# Shaping a nanobody against a PadR domain

How can a binder grip a surface where acidic and basic side chains lie close together, among exposed backbone groups and small nonpolar patches? Each polar group it covers gives up water and needs a replacement partner, and a charge that attracts one neighbour may repel the next. This is the problem posed by the helices and loops of our target, a transcription regulator PadR N-terminal domain-containing protein from Levilactobacillus.

Target sequence: MIPFLILGLLKEEAGSYGYELLTYMRERHFDYVIHYTKGSFYYNLQQLAAKALLEQLPPTTSGTKETRYQLTATGETEFRRLFQKYGRINDTTAMAFYAVLLFADQAPDLMPDLLNFQITAAREKIRLTEQSLRTTPNLPNNYSRILANTVEHHRVNLQWFRQLQQTYH

Starting nanobody: EVQLQESGGGLVQAGGSLRLSCAASGSGVIINYAGWYRQAPGKQREVVAVITRRGKADYVDSVKGRFTISRDNAKNTVYLQMNSLKPEDTAVYYCNVSLTAGRIRTEWGKGTLVTVSS

Predicted structure:
Amino acid sequence: MIPFLILGLLKEEAGSYGYELLTYMRERHFDYVIHYTKGSFYYNLQQLAAKALLEQLPPTTSGTKETRYQLTATGETEFRRLFQKYGRINDTTAMAFYAVLLFADQAPDLMPDLLNFQITAAREKIRLTEQSLRTTPNLPNNYSRILANTVEHHRVNLQWFRQLQQTYH
Amino acid sequence: EVQLQESGGGLVQAGGSLRLSCAASGSGVIINYAGWYRQAPGKQREVVAVITRRGKADYVDSVKGRFTISRDNAKNTVYLQMNSLKPEDTAVYYCNVSLTAGRIRTEWGKGTLVTVSS
């Protein structure tokens, strides 16, 4: 996922530094869409350049360690391949909490605190995501569609955790 | 088809000014990342100035304060204003643009000669 995202961002913003791409991702709350770290991002950026899917642009300032990037023709082909690849994935709805629930009758004393944690986490995710929808200037239309769908998933889970509380109190 | 038209080169006295233009034409063409490069006789082509889609500009140290890169998105054109020219600025100047209209394309201009006399 991270390589595809880097290629897509550089299609729109050719000549970006890696840190500018990370700043863009943080400001647009991409951590709501995918899990990533600064380390995993830069590892993938460097791998894309090593595979000649990106080219490094000449530095304007001597001695700088920062590099501007853009896609190569091969990188464009890889972007289109990954676009089709990820567009054909139908993700599962698997959650770590499903494993907890499968065995909940073996540890019912642990369930009330775990359900309170999940309810609190779901409320906070809804609050933060709705705040982002209201307050982020120039949010791309398709990104707001993603955030809106994410909120609805958290609302379904919130309702479900509250129903489970009726069983495990 | 994409076409790049460079203009504005020529002969100028030291301390003078020139303005280079690089206009892109073609169906659906949008200039993304762009820059001006130069190649003096017997030397490698070097970057002079770059500009991002959003207008962020950077310059090589030897031209900072003298050269200004700019863009006009309505005209699909990139400019290089060269002030306080020195004989060391004598080179063939090339524009290089990355174009985004579906697929990524990188295009080089044919080059325009700038000669700065003492």
């Amino acid at each position: 996922m991270i390589p595809f995202l880097i290629l897509g961002l550089l299609k729109e913003e050719a000549g970006s530094y890696g840190y500018e791409l990370l700043t863009y991702m943080r400001e647009r709350h991409f951590d709501y869409v995918i899990h990533y770290t600064k380390g995993s991002f830069y590892y993938n950026l460097q791998q894309l350049a090593a595979k000649a899917l990106l080219e490094q642009l000449p530095p304007t300032t001597s001695g700088t360690k920062e590099t501007r990037y853009q896609l190569t023709a091969t990188g464009e082909t890889e972007f289109r391949r990954l676009f089709q690849k990820y567009g054909r994935i139908n993700d599962t709805t698997a959650m770590a909490f499903y494993a907890v629930l499968l065995f909940a009758d073996q540890a019912p004393d642990l369930m009330p605190d775990l359900l309170n944690f999940q309810i609190t986490a779901a409320r906070e995710k809804i609050r933060l995501t709705e705040q982002s929808l209201r307050t982020t200037p120039n949010l791309p239309n398709n990104y707001s569609r993603i955030l809106a769908n994410t909120v609805e998933h958290h609302r379904v889970n919130l309702q479900w955790f509250r129903q489970l509380q009726q069983t495990y109190h | 088809e994409v076409q790049l038209q460079e203009s504005g080169g020529g002969l100028v006295q030291a301390g003078g000014s020139l303005r280079l233009s690089c206009a892109a034409s073609g169906s659906g063409v949008i200039i993304n990342y762009a820059g001006w490069y130069r190649q003096a006789p017997g030397k490698q082509r070097e970057v002079v100035a770059v500009i991002t889609r959003r207008g962020k500009a950077d310059y090589v140290d030897s031209v900072k304060g003298r050269f200004t890169i700019s863009r006009d998105n309505a005209k699909n054109t990139v400019y290089l204003q060269m002030n306080s020219l020195k004989p060391e600025d004598t080179a063939v100047y090339y524009c290089n643009v990355s174009l985004t209209a579906g697929r990524i394309r990188t295009e080089w201009g044919k080059g325009t000669l700038v000669t700065v006399s003492s």

All structures and effects on binding here are a model's plausible estimates, not measurements. Numbering runs sequentially along each chain, not by an antibody scheme. Every substitution is in the nanobody, in its framework or its binding loops (CDR1 to CDR3). Each variant is compared with the parent sequence, the best design so far.

## 1. Arg103Asn + Ile104Asn

What happens when a charged and a nonpolar CDR3 residue both become amides?

Result: Predicted affinity is lower, and the parent sequence stays. In the parent, Arg103 rests against target Glu76, near the like charge of target Arg80. Ile104 touches target Lys11, and its backbone hydrogen-bonds to Glu76. The variant cannot be placed reliably, so neither substitution can be singled out.

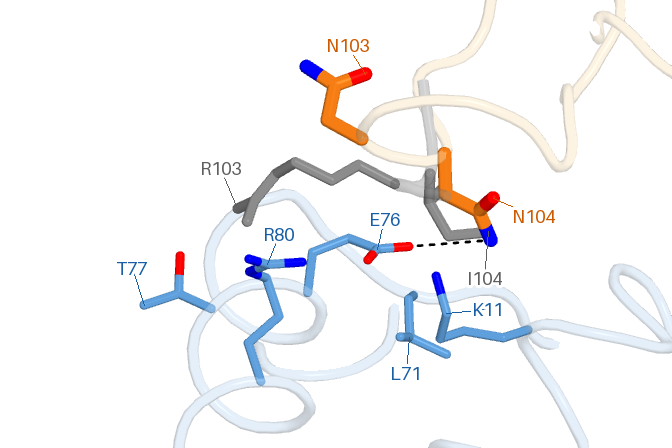
Arg103Asn + Ile104Asn near target Lys11, Glu76 and Arg80, with old side chains gray, new ones orange and target residues blue. Here and below, any dashes link polar atoms that lie close in one sampled model; only those that persist from model to model count as bonds in the text.

## 2. Asn32Leu + Ser98Thr

How does the site respond to more nonpolar surface in CDR1 and CDR3?

Result: This is a better predicted binder and becomes the parent sequence. Asn32 hydrogen-bonds to the backbone of target Lys11, Glu12 and Ala14, whereas Leu32 simply lies against Glu12 and Ala14. Thr98 keeps serine's hydrogen bond to target Gln70 and adds packing there. Elsewhere, binder Arg54 reaches target Tyr24, while binder Gly102 and Ile104 lose backbone hydrogen bonds. The added packing may outweigh the lost bonds.

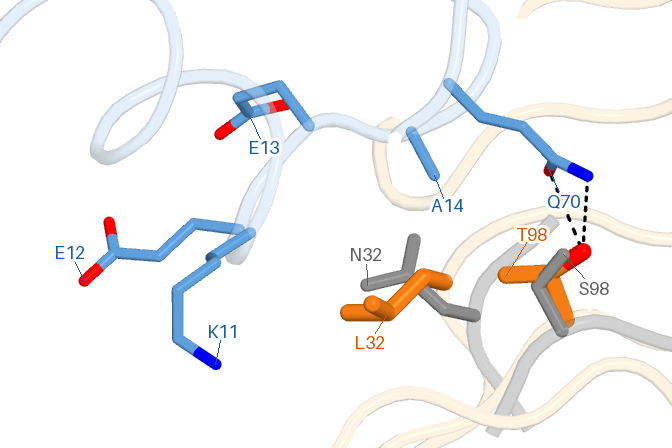
Asn32Leu + Ser98Thr beside target Glu12, Ala14 and Gln70.

## 3. Lys56Val + Ile104Lys

What if CDR2 loses a lysine and CDR3 gains one?

Result: The variant is a poorer predicted binder and is set aside. Lys56 hydrogen-bonds to target Tyr19 and forms a salt bridge with target Glu20, neither of which valine can do. Lys104 loses isoleucine's contact with target Lys11, perhaps through charge repulsion.

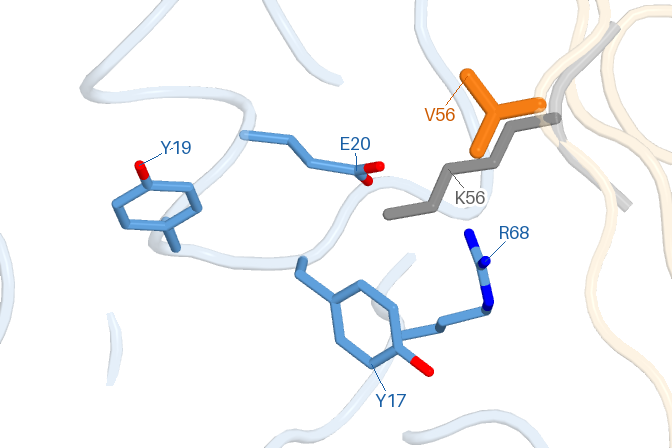
Lys56Val near target Tyr19, Glu20 and Arg68.

## 4. Tyr33Phe + Arg54Gly

What follows from removing a CDR1 hydroxyl and a whole CDR2 side chain?

Result: Predicted affinity is far lower, so neither is kept. Tyr33 covers target Ala14, Gly15, Leu57 and Arg68, while Arg54 pairs with target Glu13. No dependable complex emerges for the variant. Glycine cannot form that salt bridge and may loosen the loop, but the missing hydroxyl could also matter.

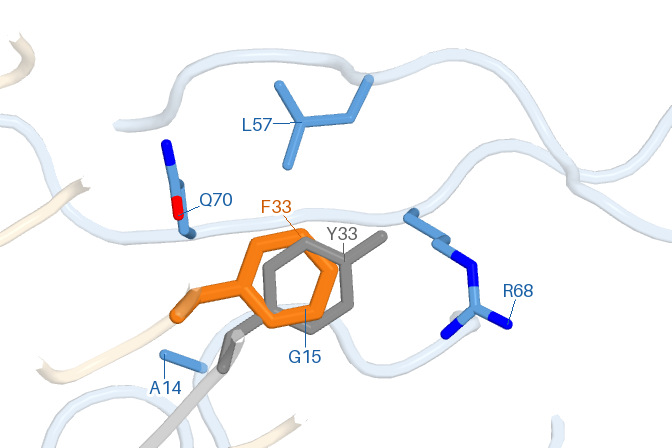
Tyr33Phe among target Ala14, Gly15, Leu57 and Arg68.

## 5. Val50Asp + Arg103Lys

How does an acid in CDR2 fare alongside a different base in CDR3?

Result: This much poorer predicted binder is discarded. Its position on the target is uncertain. In the parent, Val50 sits against target Thr60, where burying a carboxylate could be costly. Lysine preserves the charge of Arg103 but may fit differently against target Glu76.

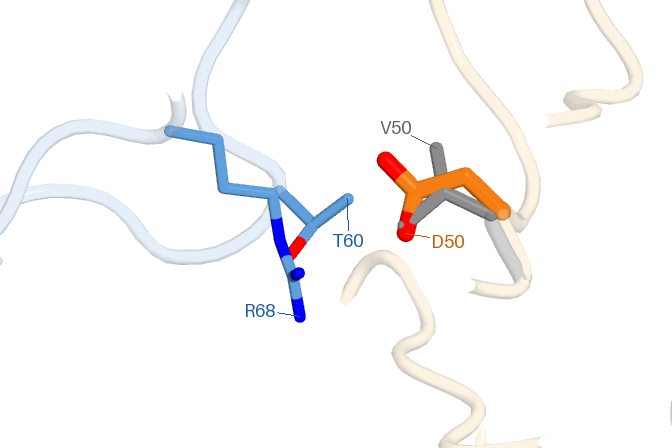
Val50Asp, overlaid on the parent's pose, near target Thr60 and Arg68.

## 6. Leu32Ala + Thr52Asn

What do a shorter CDR1 side chain and a CDR2 amide do?

Result: Predicted affinity falls, and the parent sequence stands. Ala32 only grazes target Ala14 and loses leucine's contact with target Glu12. Position 52 hardly engages the target with either residue. Binder Tyr33, Arg53 and Arg54 also lose contacts, which gains at binder Ile104 apparently do not offset.

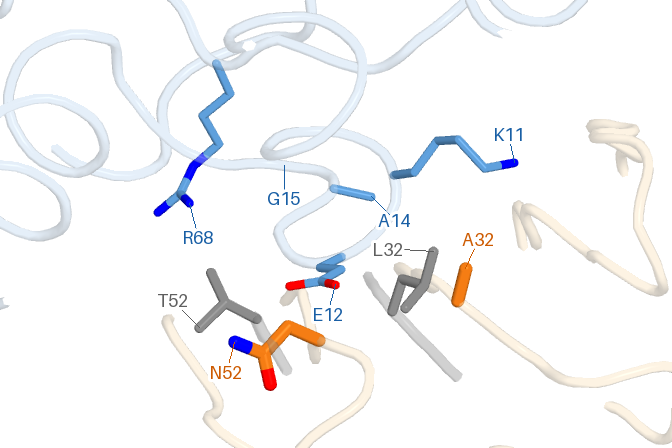
Leu32Ala + Thr52Asn near target Glu12, Ala14, Gly15 and Arg68.

## 7. Leu32Met + Asp58His

What comes of a flexible methionine in CDR1 and a histidine in CDR2?

Result: Predicted affinity is much lower, and both are dropped. Asp58 forms a salt bridge with target Arg68 and a hydrogen bond with target Tyr17. Mostly neutral histidine would probably forfeit the charge pairing, but without a trustworthy complex, its effect and methionine's remain unresolved.

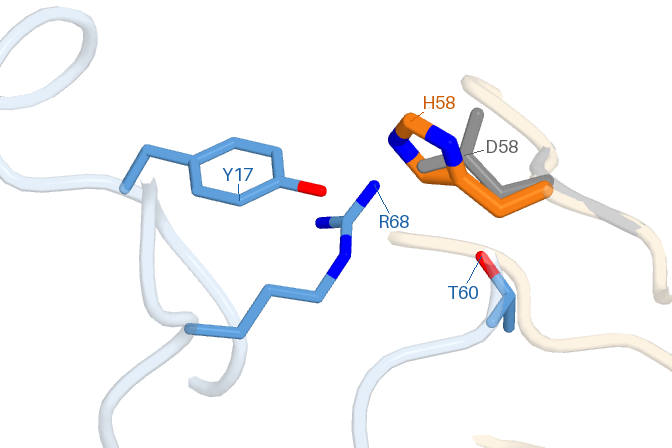
Asp58His, overlaid on the parent's pose, beside target Tyr17, Thr60 and Arg68.

## 8. Tyr59Trp + Gly102Asn + Ile104Asn

How does a larger CDR2 ring combine with two CDR3 amides?

Result: Predicted affinity is higher, and all three are carried forward. Asn104 hydrogen-bonds to the backbone of target Lys11, and meets target Glu76 through packing and its own backbone. The backbone of Asn102 bonds to Lys11, and binder Arg103 gains a bond to target Thr77, although binder Leu32 leaves target Glu12. Trp59, like tyrosine, only brushes target Thr60.

The polar network is a plausible source of the gain. Ile104Asn also appears in variant 1, so a poor combination need not condemn each member.

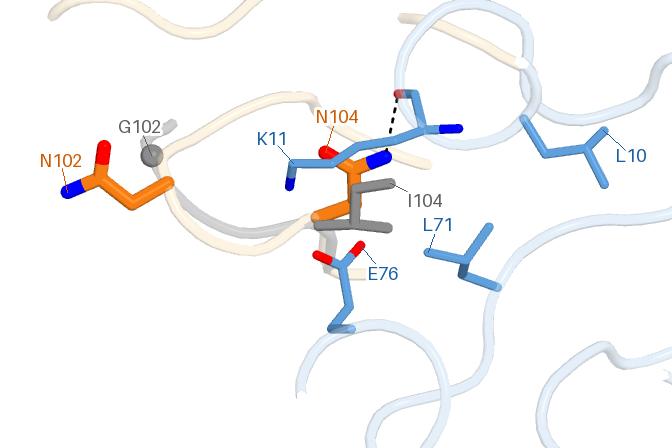
Gly102Asn + Ile104Asn beside target Lys11 and Glu76.

## 9. Thr98Tyr + Ala101Ser + Asn102Gly

What if CDR3 takes on an aromatic ring and a serine, and regains its glycine?

Result: The variant is a poorer predicted binder and is not kept. Tyr98 reaches target Ala14 and Glu76 but gives up the hydrogen bond to target Gln70. Neither Ser101 nor Gly102 holds on to target Lys11, and binder Leu32 leaves Ala14, possibly displaced by the ring.

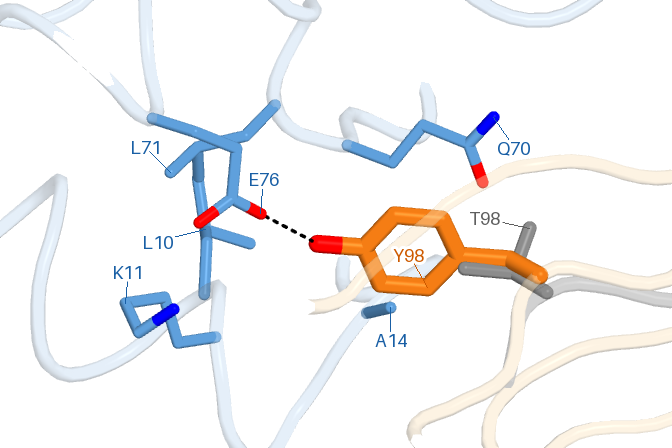
Thr98Tyr among target Ala14, Gln70 and Glu76.

## 10. Arg53His + Asn104Glu

What is the effect of shifting CDR2 and CDR3 toward negative charge?

Result: Predicted affinity drops sharply, leaving the parent sequence in place. The variant has no reliable bound arrangement. Glu104 would bring an acid beside target Glu76, suggesting repulsion, while histidine may not reproduce the bond from Arg53 to the backbone of target Glu12.

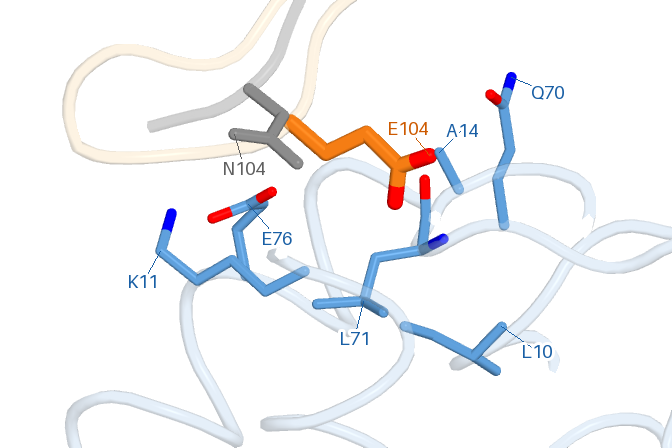
Asn104Glu, overlaid on the parent's pose, near target Lys11 and Glu76.

## 11. Leu32Ile + Asn104Thr

How do side chains that branch close to the backbone behave in CDR1 and CDR3?

Result: They give a far poorer predicted binder and are not retained. Ile32 still touches target Ala14, and Thr104 bonds to target Lys11 and Glu76, though no longer to the Lys11 backbone. Binder Lys56, Asp58 and Asn102 lose hydrogen bonds to target Tyr19, Tyr17 and Lys11, respectively, suggesting a shift across the interface.

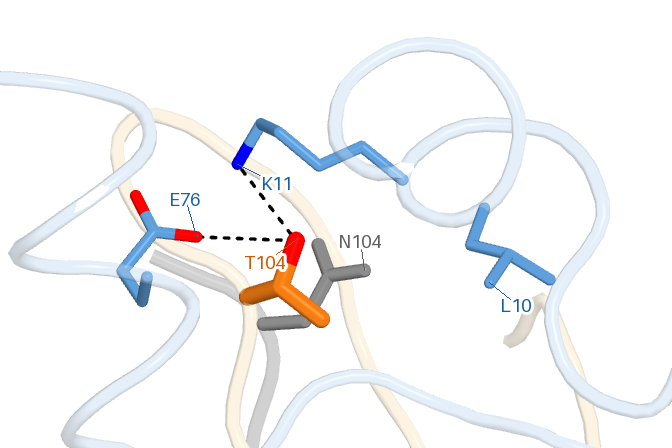
Asn104Thr beside target Leu10, Lys11 and Glu76.

## 12. Asn102Gly + Asn104Thr

What does the same threonine do when paired with a nearby glycine?

Result: Predicted affinity is lower, so both asparagines stay. Gly102 loses the backbone hydrogen bond to target Lys11. Thr104 bonds to Lys11 and target Glu76, but without the backbone involvement seen with asparagine. Such bonds may help fix the loop in place.

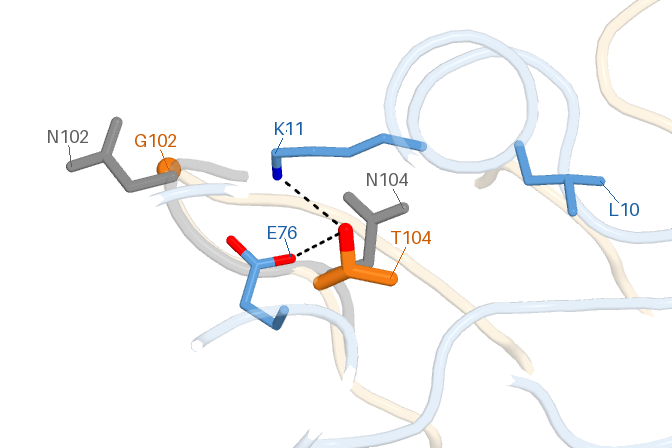
Asn102Gly + Asn104Thr near target Lys11 and Glu76.

## 13. Leu32Phe + Arg103Lys

What happens with an aromatic ring in CDR1 and lysine in CDR3?

Result: This is a much poorer predicted binder, and the parent sequence remains. No convincing complex is obtained. Phenylalanine may be too bulky beside target Ala14, and lysine may not match the way Arg103 bonds to target Thr77 and lies against target Arg80.

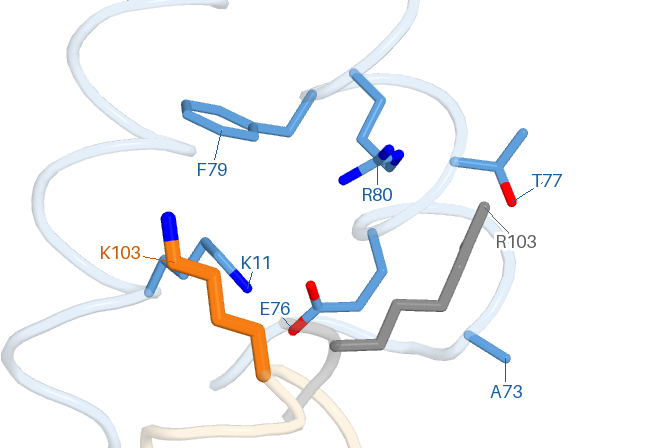
Arg103Lys, overlaid on the parent's pose, near target Glu76, Thr77 and Arg80.

## 14. Asp58Glu + Thr100Ser

What if the CDR2 acid grows by one carbon while a CDR3 residue loses a methyl group?

Result: Predicted affinity rises, making this the parent sequence. Glu58 keeps the salt bridge to target Arg68 and the hydrogen bond to target Tyr17. It adds a bond to target Thr60 and nestles against target Tyr17, Thr60 and Gly63. Position 100 makes no lasting contact before or after, so glutamate's reach is the likelier explanation, though it is not tested alone.

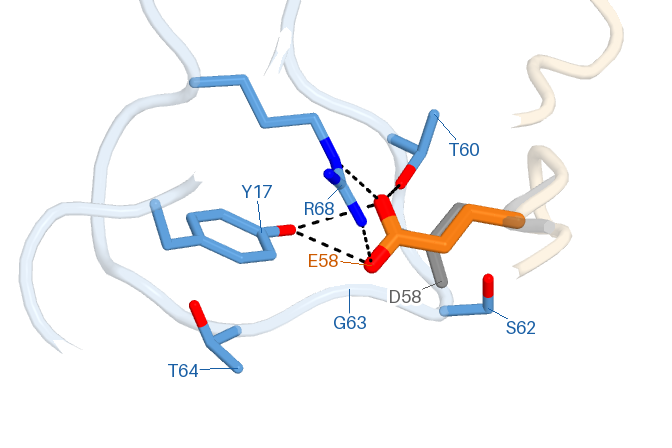
Asp58Glu among target Tyr17, Thr60, Gly63 and Arg68.

## 15. Tyr33Trp + Arg54Ser

How do a larger CDR1 ring and a small polar CDR2 residue fare?

Result: Predicted affinity is far lower, and neither is adopted. The variant cannot be positioned with confidence. Tryptophan may overfill the patch around target Gly15 and Leu57, and serine cannot form a salt bridge with target Glu13. As in variant 4, the two effects cannot be separated.

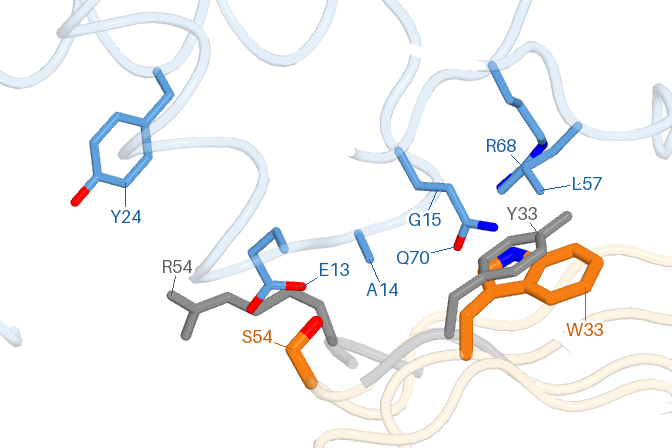
Tyr33Trp + Arg54Ser near target Glu13, Gly15, Leu57 and Arg68.

## 16. Thr52Gln + Arg53His

What do glutamine and histidine do side by side in CDR2?

Result: The pair makes a poorer predicted binder and is left behind. Gln52 gains a hydrogen bond to target Glu20, and His53 engages target Glu13 in place of the target Glu12 backbone. However, binder Val50 leaves target Thr60, and binder Lys56 and Glu58 lose their bonds to target Tyr19 and Tyr17. The new contacts seem to come at the expense of established ones.

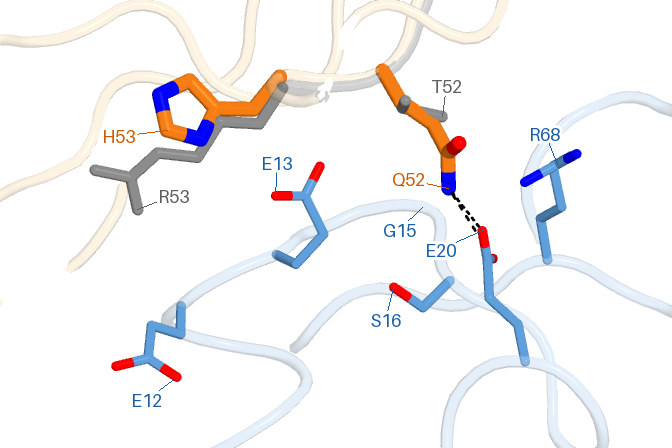
Thr52Gln + Arg53His near target Glu12, Glu13 and Glu20.

## 17. Leu32Tyr + Glu58Thr

What follows from tyrosine in CDR1 and a short, neutral residue in CDR2?

Result: Predicted affinity falls steeply, and the parent sequence is unchanged. The bound geometry is unresolved. Threonine cannot replace glutamate's charge pairing with target Arg68, and tyrosine may crowd target Ala14.

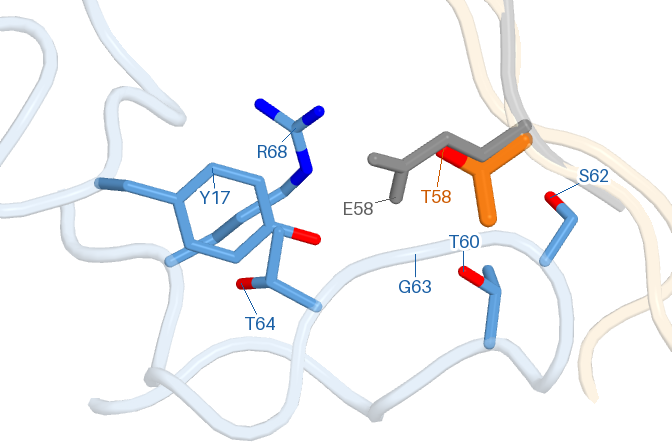
Glu58Thr, overlaid on the parent's pose, beside target Tyr17, Thr60 and Arg68.

## 18. Tyr33His + Asn104Leu

How does a smaller CDR1 ring combine with a nonpolar CDR3 residue?

Result: The variant is a far poorer predicted binder and is not carried forward. It has no dependable placement. Histidine may cover less of the patch around target Leu57, while leucine's side chain cannot hydrogen-bond to target Lys11 as asparagine's does.

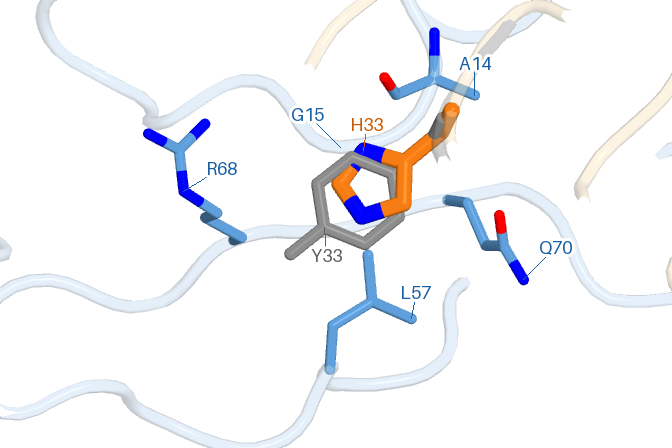
Tyr33His among target Ala14, Gly15, Leu57 and Arg68.

## The final design

Variant 14 is the best overall, carrying Asn32Leu + Asp58Glu + Tyr59Trp + Ser98Thr + Thr100Ser + Gly102Asn + Ile104Asn. It is a far better predicted binder than the starting nanobody, and its interface is modelled with moderate confidence.

Final sequence: EVQLQESGGGLVQAGGSLRLSCAASGSGVIILYAGWYRQAPGKQREVVAVITRRGKAEWVDSVKGRFTISRDNAKNTVYLQMNSLKPEDTAVYYCNVTLSANRNRTEWGKGTLVTVSS

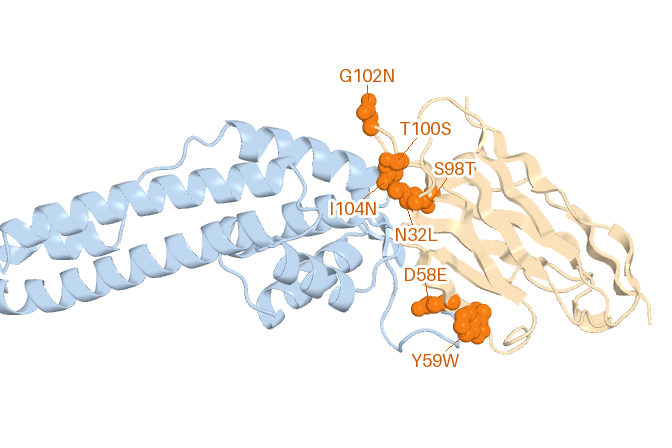
The final complex, with the target pale blue, the binder pale orange and side chains that differ from the start as orange spheres.

## What this target wants from a binder

Because substitutions come in groups, preferences at single positions are inferences. In CDR1, the predictions favor medium-sized, nonpolar Leu32 against target Ala14, and Tyr33 over target Ala14, Gly15, Leu57 and Arg68.

In CDR2, they favor long, complementary charges: Arg54 for target Glu13, Lys56 for target Glu20, and Glu58 for target Arg68. Binder Arg53 bonds to the target backbone, while binder Val50, Trp59 and nearby framework residues meet the target loop from Pro58 to Ser62.

In CDR3, they favor a hydrogen-bond network: compact Thr98 at target Gln70, Asn102 and Asn104 around target Lys11 and Glu76, and Arg103 at target Thr77.

The predictions disfavor combinations that remove the CDR2 salt bridges, replace binder Tyr33 or Arg103, put aromatic rings at binder positions 32 or 98, or put acids at 50 or 104. Even conservative substitutions deserve a look across the whole interface, since a local contact can survive while distant ones are lost.